A binder at this site on 1-deoxy-D-xylulose-5-phosphate synthase from Bacillota had to cover exposed leucine and valine side chains while accommodating the acidic and basic residues around them. The surface spanned a helix, nearby strands and loops. All structures and changes in binding described here were computed, and none was measured.

Target sequence: MSLRKAIACKGPVYIRMPRNAMEMPVNLEKRSFEIGKGENLLDTGDDVVILVTGTLSVDALKAGQRLAEKGYRVKVLNFTTVKPLDKKLIRNAYKNCRLMCTVEEHITTGGFGSSVLELLSDMTHHAPVHVLGIEAGSTQTGPYRELLDYYGLSADKLTETIETYIHNLA

Starting minibinder, 70 residues: SIMRLIPVLPAVIKSATDTINEIRRTKEESKTASGRQKELDRQDVARLQFLVGVYMEMIAELIGKIKAAS

The two are predicted to dock like this:
Amino acid sequence: MSLRKAIACKGPVYIRMPRNAMEMPVNLEKRSFEIGKGENLLDTGDDVVILVTGTLSVDALKAGQRLAEKGYRVKVLNFTTVKPLDKKLIRNAYKNCRLMCTVEEHITTGGFGSSVLELLSDMTHHAPVHVLGIEAGSTQTGPYRELLDYYGLSADKLTETIETYIHNLA
Amino acid sequence: SIMRLIPVLPAVIKSATDTINEIRRTKEESKTASGRQKELDRQDVARLQFLVGVYMEMIAELIGKIKAAS
């Protein structure tokens, strides 16, 4: 009883309940995507918009919740593909926001954030857009969760960084 | 403070509910899908089911924080 039930649940959901979901970087992107369509993970308002791609979706979602708990009006959007990009969703989220952040587990040069900046370049709205990812030339190695902290991409570090950006708007 | 937490809980519950509804819709539409589309639907359901689990953890955390602050 206990051994099989340690990793399996009853019904369609039970087998896929991850034992280490928050610590496992892999597979959300590969196993579960809809080409060209973004998805809304959390919406308490439009003031702070977080766009995330890749395995960081849960970290960004938790950062969004922590910011919302602090009283900020936050929207978290997930993108399983960056080509094609869900242009309408991103432009609609940007046009009334005070701040937008893109989050990616890749070198920021030529990445998800760059594509978003290009998309927004002709809009009349001028909220800052911050691109969060890995600096070019980085060679750090180690356990995945420690690497996320080192690069400032863990939920806690994202919360701190984004809140600093919010405070700088004043 | 509890005033900041109270508005967050309905938003997370809505996200969870929308995700559950998307799972149901995907499973229903997949009944008539074939080949590659059925496999993609299966993968999407698995992702969404995982995401529901994340929302349930967030809801439990929020409820605990609200109780501790009350």
């Amino acid at each position: 009883m206990s051994l099989r039930k340690a990793i399996a649940c009853k019904g369609p959901v039970y087998i896929r309940m991850p034992r280490n979901a928050m610590e496992m970087p892999v597979n959300l992107e590969k196993r579960s995507f809809e080409i060209g369509k973004g998805e809304n993970l959390l919406d308490t308002g439009d003031d702070v918009v977080i766009l995330v791609t890749g395995t960081l979706s849960v970290d960004a979602l938790k950062a969004g919740q922590r910011l919302a708990e602090k009283g900020y009006r936050v929207k978290v959007l997930n993108f399983t593909t960056v080509k094609p990009l869900d242009k309408k969703l991103i432009r609609n989220a940007y046009k009334n926001c005070r701040l937008m952040c893109t989050v990616e587990e890749h070198i920021t040069t030529g990445g998800f954030g760059s594509s978003v900046l290009e998309l927004l370049s002709d809009m009349t709205h001028h909220a800052p857009v911050h691109v969060l990812g890995i600096e070019a030339g980085s060679t750090q190695t180690g356990p995945y969760r420690e690497l996320l902290d080192y690069y400032g991409l863990s939920a806690d570090k994202l919360t701190e960084t984004i809140e600093t950006y919010i405070h700088n708007l004043a | 403070s509890i005033m900041r937490l109270i508005p967050v809980l309905p938003a997370v519950i809505k996200s969870a509910t929308d995700t559950i509804n998307e799972i149901r819709r995907t499973k229903e539409e997949s009944k008539t899908a074939s080949g590659r589309q059925k496999e993609l639907d299966r993968q999407d359901v698995a992702r969404l089911q995982f995401l529901v689990g994340v929302y349930m953890e967030m809801i439990a955390e929020l409820i605990g924080k609200i109780k501790a602050a009350s």

The binder began with two helices against the target. The first met target Leu41 and the stretch from Ala68 to Lys70. The second lay along target Val58, Leu61 and Gln65, with salt bridges to Glu39 and Glu69. Each variant was made from the incumbent, the best design up to that point, and compared with it.

S15D+R47G changed binder Ser15, which hydrogen-bonded to the backbone of target Leu41, and binder Arg47, which touched Leu28 and paired with Glu39. Predicted affinity was far lower than the starting design's. The binder could not be placed reliably. Two polar anchors had changed at once, so neither could be blamed alone.

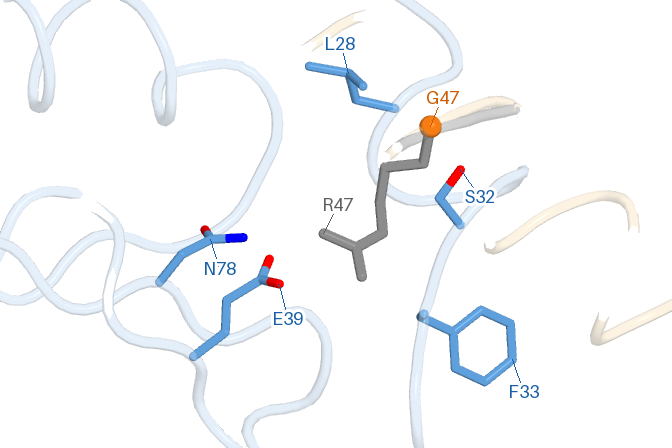
R47G overlaid near target Leu28, Glu39 and Asn78, with the old side chain gray, the new one orange and target residues blue. In every panel, a dashed line is a polar contact in that particular model; the discussion ignores those that don't recur across predictions.

Q43R replaced a second-helix glutamine that rested against target Arg31. The variant showed a predicted gain in affinity and became the incumbent. The new arginine held no lasting contact, the binder shifted, and its Tyr55 lost side-chain contact with target Leu41. These contacts did not explain the gain.

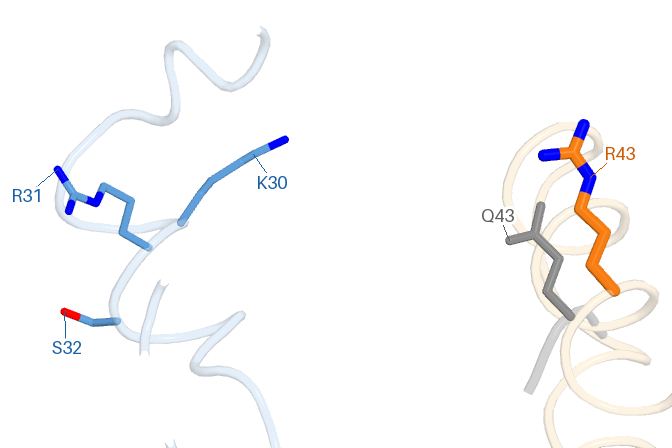
Q43R beside target Lys30, Arg31 and Ser32.

V8T altered a first-helix valine lying against target Ala68. It was predicted to be a large regression from the incumbent, and no dependable binding position emerged. Threonine is nearly valine's shape but trades a methyl for a hydroxyl, which was probably costly to bury against alanine.

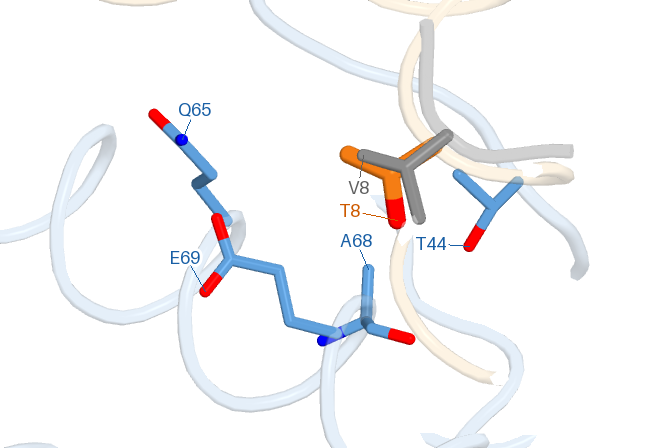
V8T overlaid near target Gln65, Ala68 and Glu69.

R4Y exchanged the binder arginine that lay over target Lys70 and Gly71, at the end of the target helix. Predicted binding worsened sharply, leaving the binder's placement uncertain. A long, flexible cation may have suited the exposed carbonyls of a helix end better than a rigid, neutral ring.

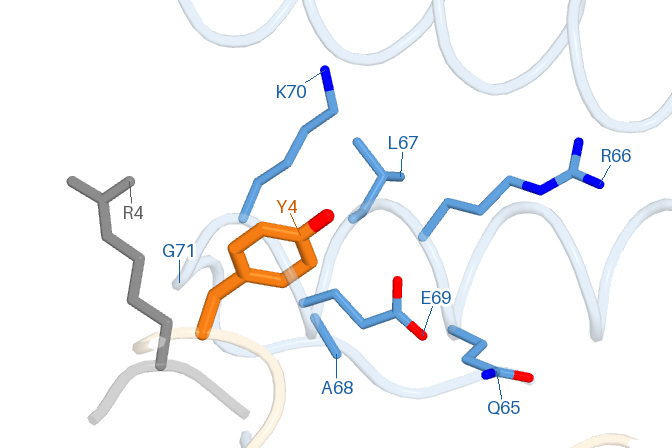
R4Y overlaid near target Glu69, Lys70 and Gly71.

R47I swapped the second-helix arginine that paired with target Glu39. Engagement with the target was expected to be severely impaired. The binder took a different position, with Ile47 against target Leu61 and Gln65. Isoleucine could not keep the salt bridge, which had plausibly helped set the helix's alignment.

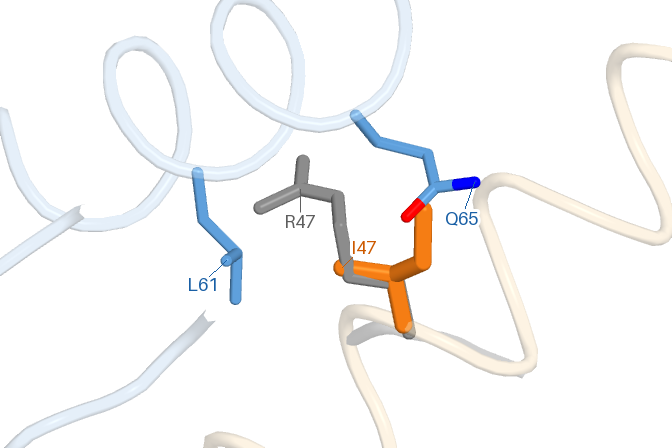
R47I overlaid with target Leu61 and Gln65.

L51W+M58V changed binder Leu51, which grazed target Leu41 and Leu61, and Met58, which lay on Leu61 and Gln65. Predicted affinity was lower than the incumbent's. Trp51 spread across target Leu41, Ser57, Val58 and Leu61, while Val58 of the binder reached only Gln65. The binder shifted, bringing its Leu40 onto target Leu28 and its Phe50 onto target Val58. The added contacts may not have offset the displacement or the loss of methionine's reach.

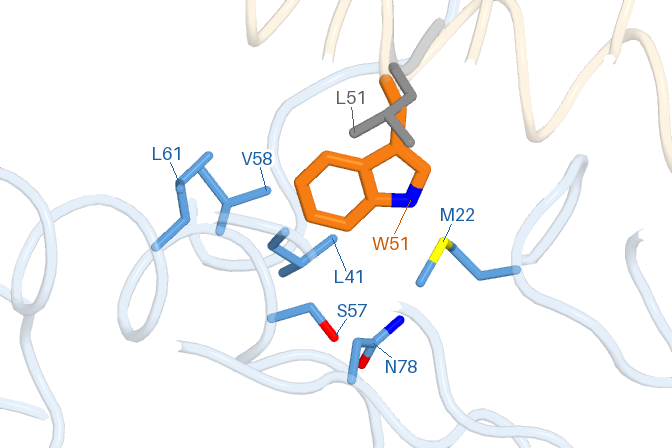
L51W overlaid among target Leu41, Ser57, Val58 and Leu61.

R4G removed the binder side chain covering target Lys70 and Gly71. The calculation gave a loss in affinity, though a smaller one than with tyrosine. The binder moved, and glycine only brushed target Ala68, Glu69 and Gly71. Leaving this space empty was apparently less disruptive than filling it with a ring.

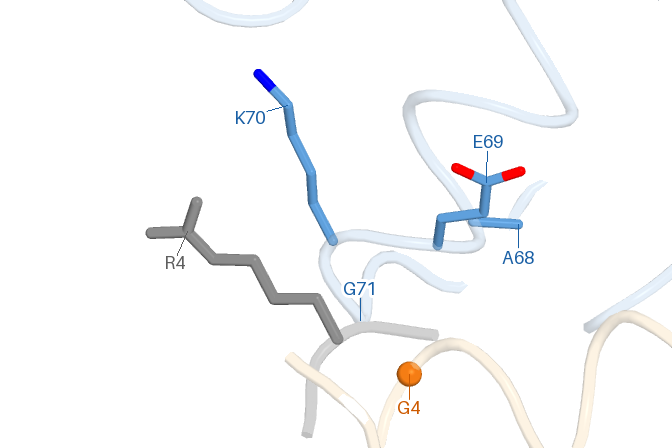
R4G beside target Ala68, Glu69, Lys70 and Gly71.

R4K+V54T combined another swap over target Lys70 and Gly71 with one at binder Val54, which touched target Val58. The prediction was a large regression, with no trustworthy arrangement of the complex. Lysine kept the charge but lacked arginine's flat guanidinium, and threonine put a hydroxyl into a nonpolar contact. Either could have been responsible.

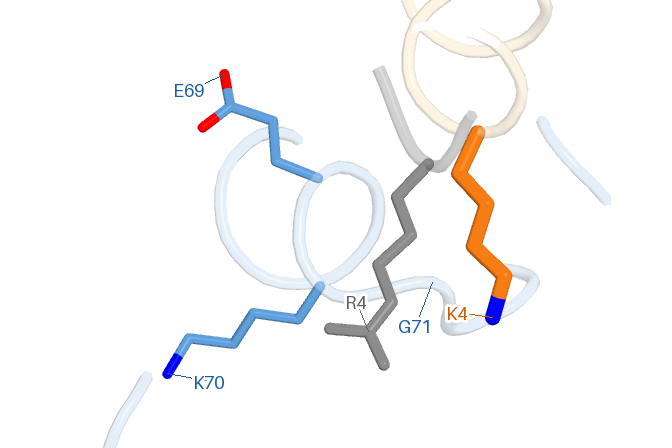
R4K overlaid near target Glu69, Lys70 and Gly71.

R47G+L51W changed the binder's partner for target Glu39 and the leucine at the edge of target Leu41 and Leu61. Modelled binding worsened greatly. In a shifted complex, Gly47 skimmed target Pro25 and Asn27, Trp51 met Leu28, Arg31, Ser57, Val58 and Leu61, and binder Phe50 gained target Val58. As with R47I, new nonpolar contacts seemed unable to replace the salt bridge, although tryptophan may have carried its own cost.

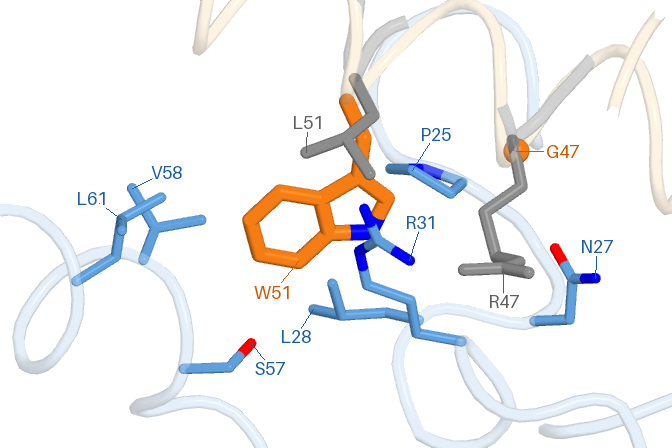
R47G+L51W overlaid with target Pro25, Asn27, Leu28, Val58 and Leu61.

L5K+V12L altered binder Leu5, which lay against target Glu69, and Val12, which just reached Leu42. Engagement was predicted to be roughly preserved, and the incumbent stayed. The binder slid, placing Lys5 against target Arg73 and Leu12 against Leu42 and Gln65. Binder Arg4 left Gly71 and gained a backbone hydrogen bond with Arg73, while binder Ile6 met Thr44 and Met58 met Lys62. Binder Glu61 also moved away from the like-charged Glu69. The rearrangement apparently traded one set of interactions for a comparable one.

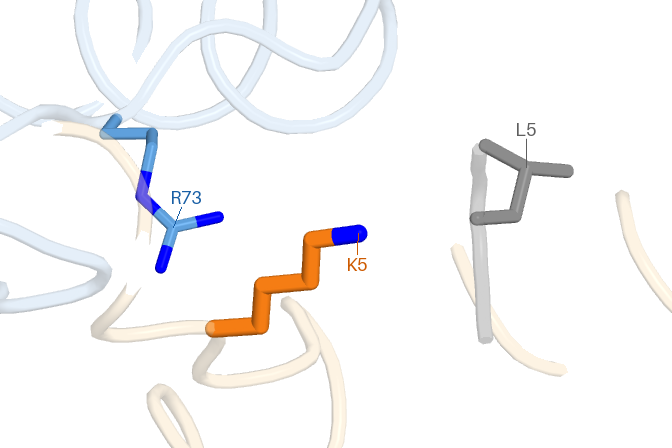
L5K overlaid with target Arg73.

A11M+Y55V changed binder Ala11, in faint contact with target Leu42, Asp43 and Thr44, and Tyr55, which hydrogen-bonded to the Leu41 backbone and leaned on Leu61. Predicted affinity was far lower, and the binder's position was unresolved. Valine could supply neither tyrosine's hydroxyl nor its reach, and methionine may have crowded a narrow gap.

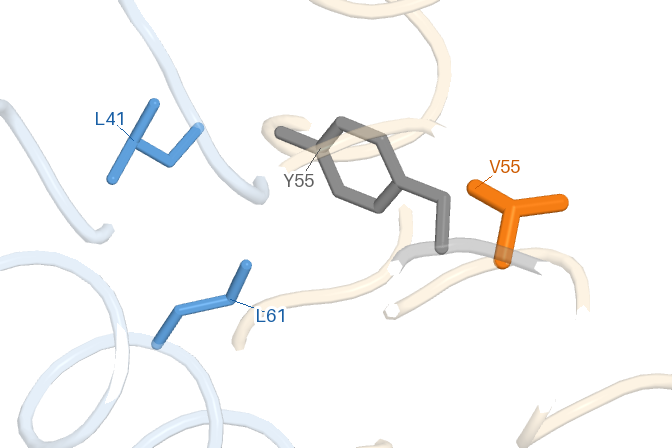
Y55V overlaid near target Leu41 and Leu61.

S15I+E57R replaced the binder serine bonded to the target Leu41 backbone and a glutamate lightly touching target Lys62. The variant showed a large predicted loss in affinity, without a credible docking arrangement. Isoleucine could not form the side-chain hydrogen bond, and arginine would have set a positive charge beside lysine. The two effects were not separated.

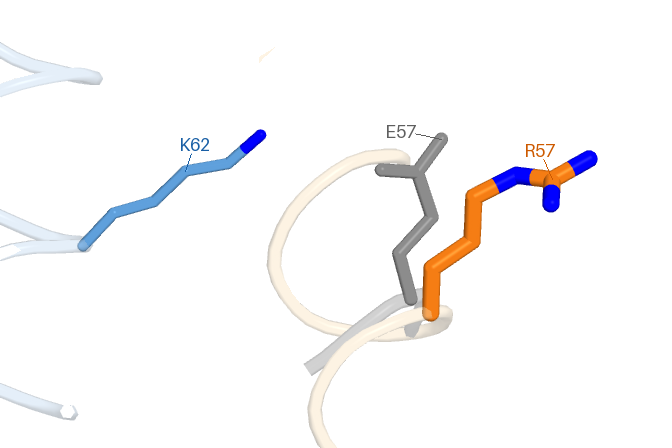
E57R overlaid near target Lys62.

M58S+L62R changed neighbors on the binder's second helix, with Met58 on target Leu61 and Gln65, and Leu62 on Glu69. It was computed to be a major regression, and no reliable complex formed. Arginine beside glutamate looked complementary, but both swaps removed nonpolar surface that probably sealed the interface along the target helix.

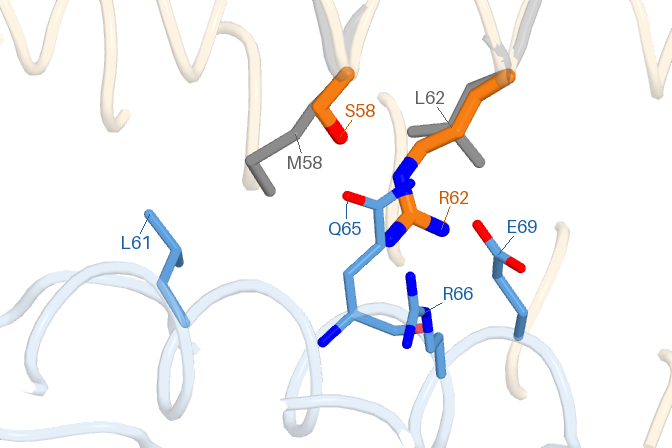
M58S+L62R overlaid near target Leu61, Gln65, Arg66 and Glu69.

A11K+L51V altered two binder residues with only light contacts, Ala11 near target Leu42 to Thr44 and Leu51 near Leu41 and Leu61. Predicted binding worsened steeply, and the binder found no well-defined position. Lysine, like methionine, may have been too long for position 11, while valine shortened the reach toward the leucines and favors helices less.

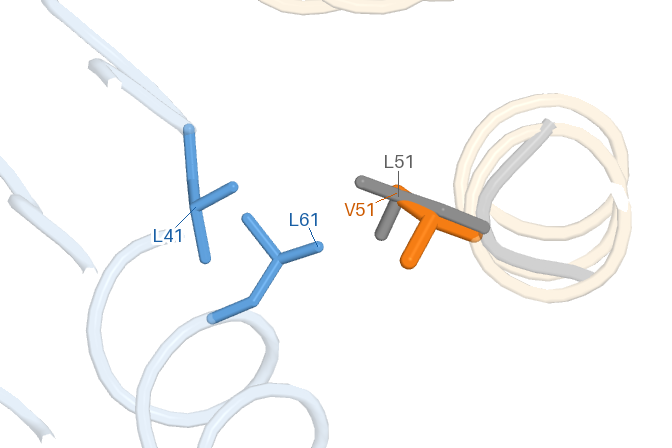
L51V overlaid near target Leu41 and Leu61.

V8T+R24M paired the swap facing target Ala68 with one at binder Arg24, which had no persistent target contact. Engagement was expected to be badly impaired, and placement was again uncertain. V8T had done as much by itself, so the result showed only that R24M did not rescue it.

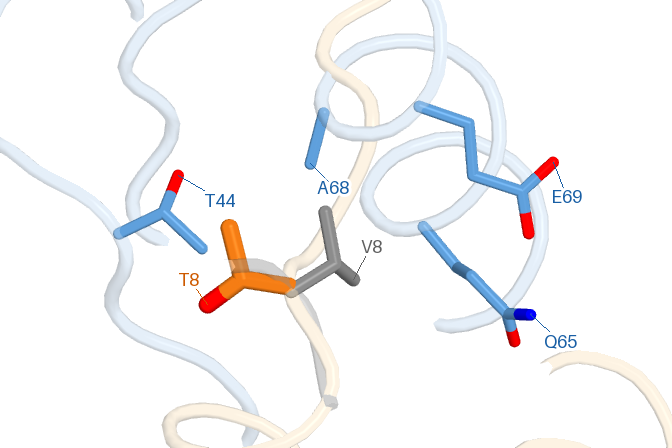
V8T overlaid near target Thr44, Ala68 and Glu69.

R25F replaced a first-helix arginine that sat near the like-charged target Lys37. Predicted affinity was similar, and the incumbent was retained. The binder shifted and phenylalanine rested on target Lys30. The repulsion had perhaps been weak at this peripheral spot, leaving little to gain.

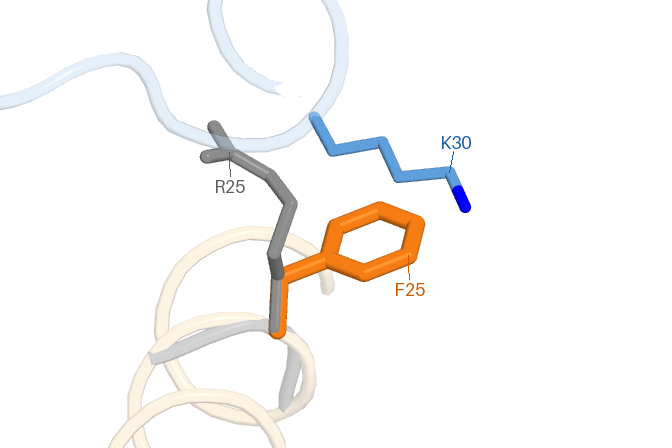
R25F overlaid with target Lys30.

P7N+D44E changed one residue in each binder helix, neither in regular contact with the target. The variant gave a predicted gain in affinity and became the incumbent, keeping Q43R. The binder shifted, but neither new residue made a lasting contact. Removing proline restored a backbone amide hydrogen, and glutamate favors helices more than aspartate does, so either swap might have steadied the binder's fold.

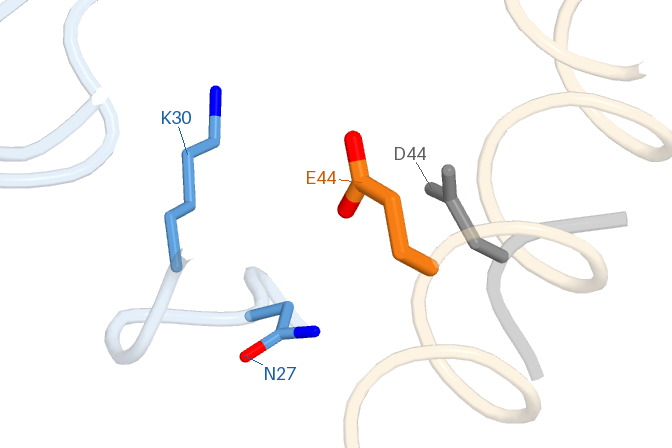
D44E near target Asn27 and Lys30.

P10R replaced the remaining first-helix proline, which also lacked a persistent target contact. It was predicted to improve on the incumbent and was carried forward. Arg10 stayed clear of the target, and binder Leu62 lost its contact with target Gln65. The benefit therefore probably came from a more regular helix supporting the nearby Val8 and Ser15.

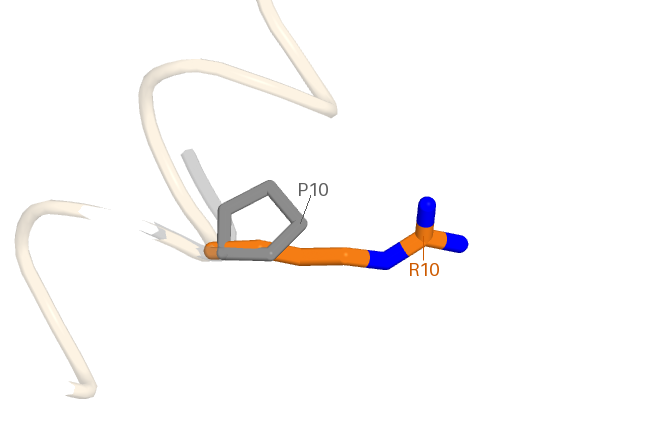
P10R, with no target residue close enough to be drawn.

V12K+K65Q changed binder Val12, at the fringe of target Leu42, and Lys65, which lay against Glu69 and formed a salt bridge with it. Predicted binding worsened markedly, and the complex could not be modelled with confidence. Glutamine gave up the ion pair, while lysine brought charge to a position where leucine had been tolerated alongside L5K. Both may have contributed.

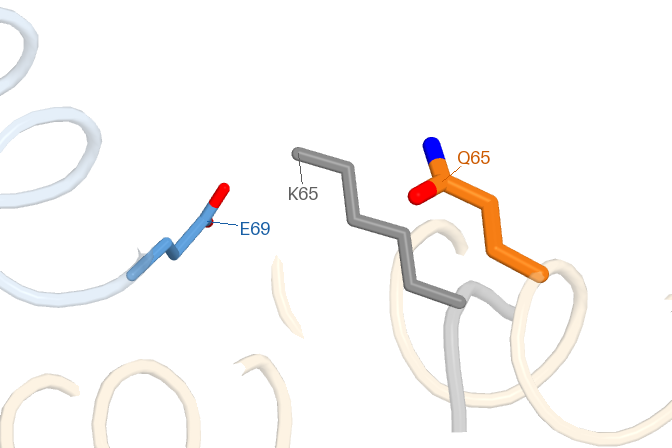
K65Q overlaid near target Glu69.

The best design overall carried P7N+P10R+Q43R+D44E. It was predicted to bind far better than the starting design, with a confidently modelled interface.

Final sequence: SIMRLINVLRAVIKSATDTINEIRRTKEESKTASGRQKELDRREVARLQFLVGVYMEMIAELIGKIKAAS

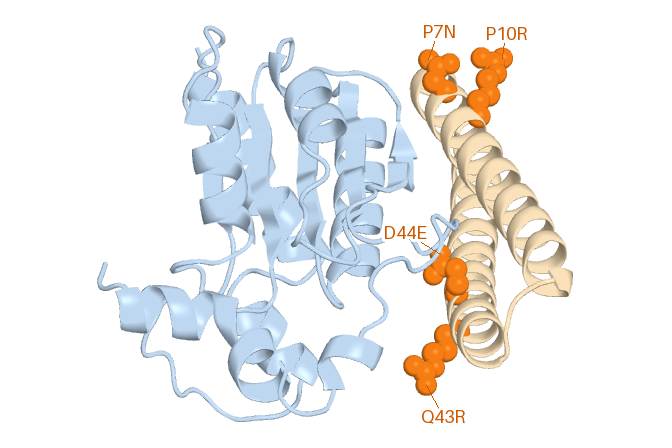
The final complex, with the target pale blue, the binder pale orange and side chains that differ from the start as orange spheres.

On this target, the predictions favored a nonpolar center held in register by polar anchors. Binder Leu51, Val54, Tyr55 and Met58 covered target Leu41, Val58 and Leu61, while Val8 met Ala68 and Leu62 lay along Glu69. The hydroxyls of binder Ser15 and Tyr55 suited the Leu41 backbone, and arginine was preferred at position 4, over target Lys70 and Gly71. Opposite charges lined the rim, with binder Arg47 to target Glu39, Lys65 to Glu69, Glu57 to Lys62, and Glu29 and Asp41 to Arg31.

The best-isolated liabilities were threonine at binder position 8, tyrosine or glycine at 4, and isoleucine at 47. Paired swaps argued more tentatively against enlarging Ala11, resizing Leu51, shortening Met58 or losing the hydroxyls at 15 and 55. Every predicted gain came from new side chains with no steady target contact, so the predictions favored keeping the contact face intact and refining the helices behind it, notably by removing the proline at position 10.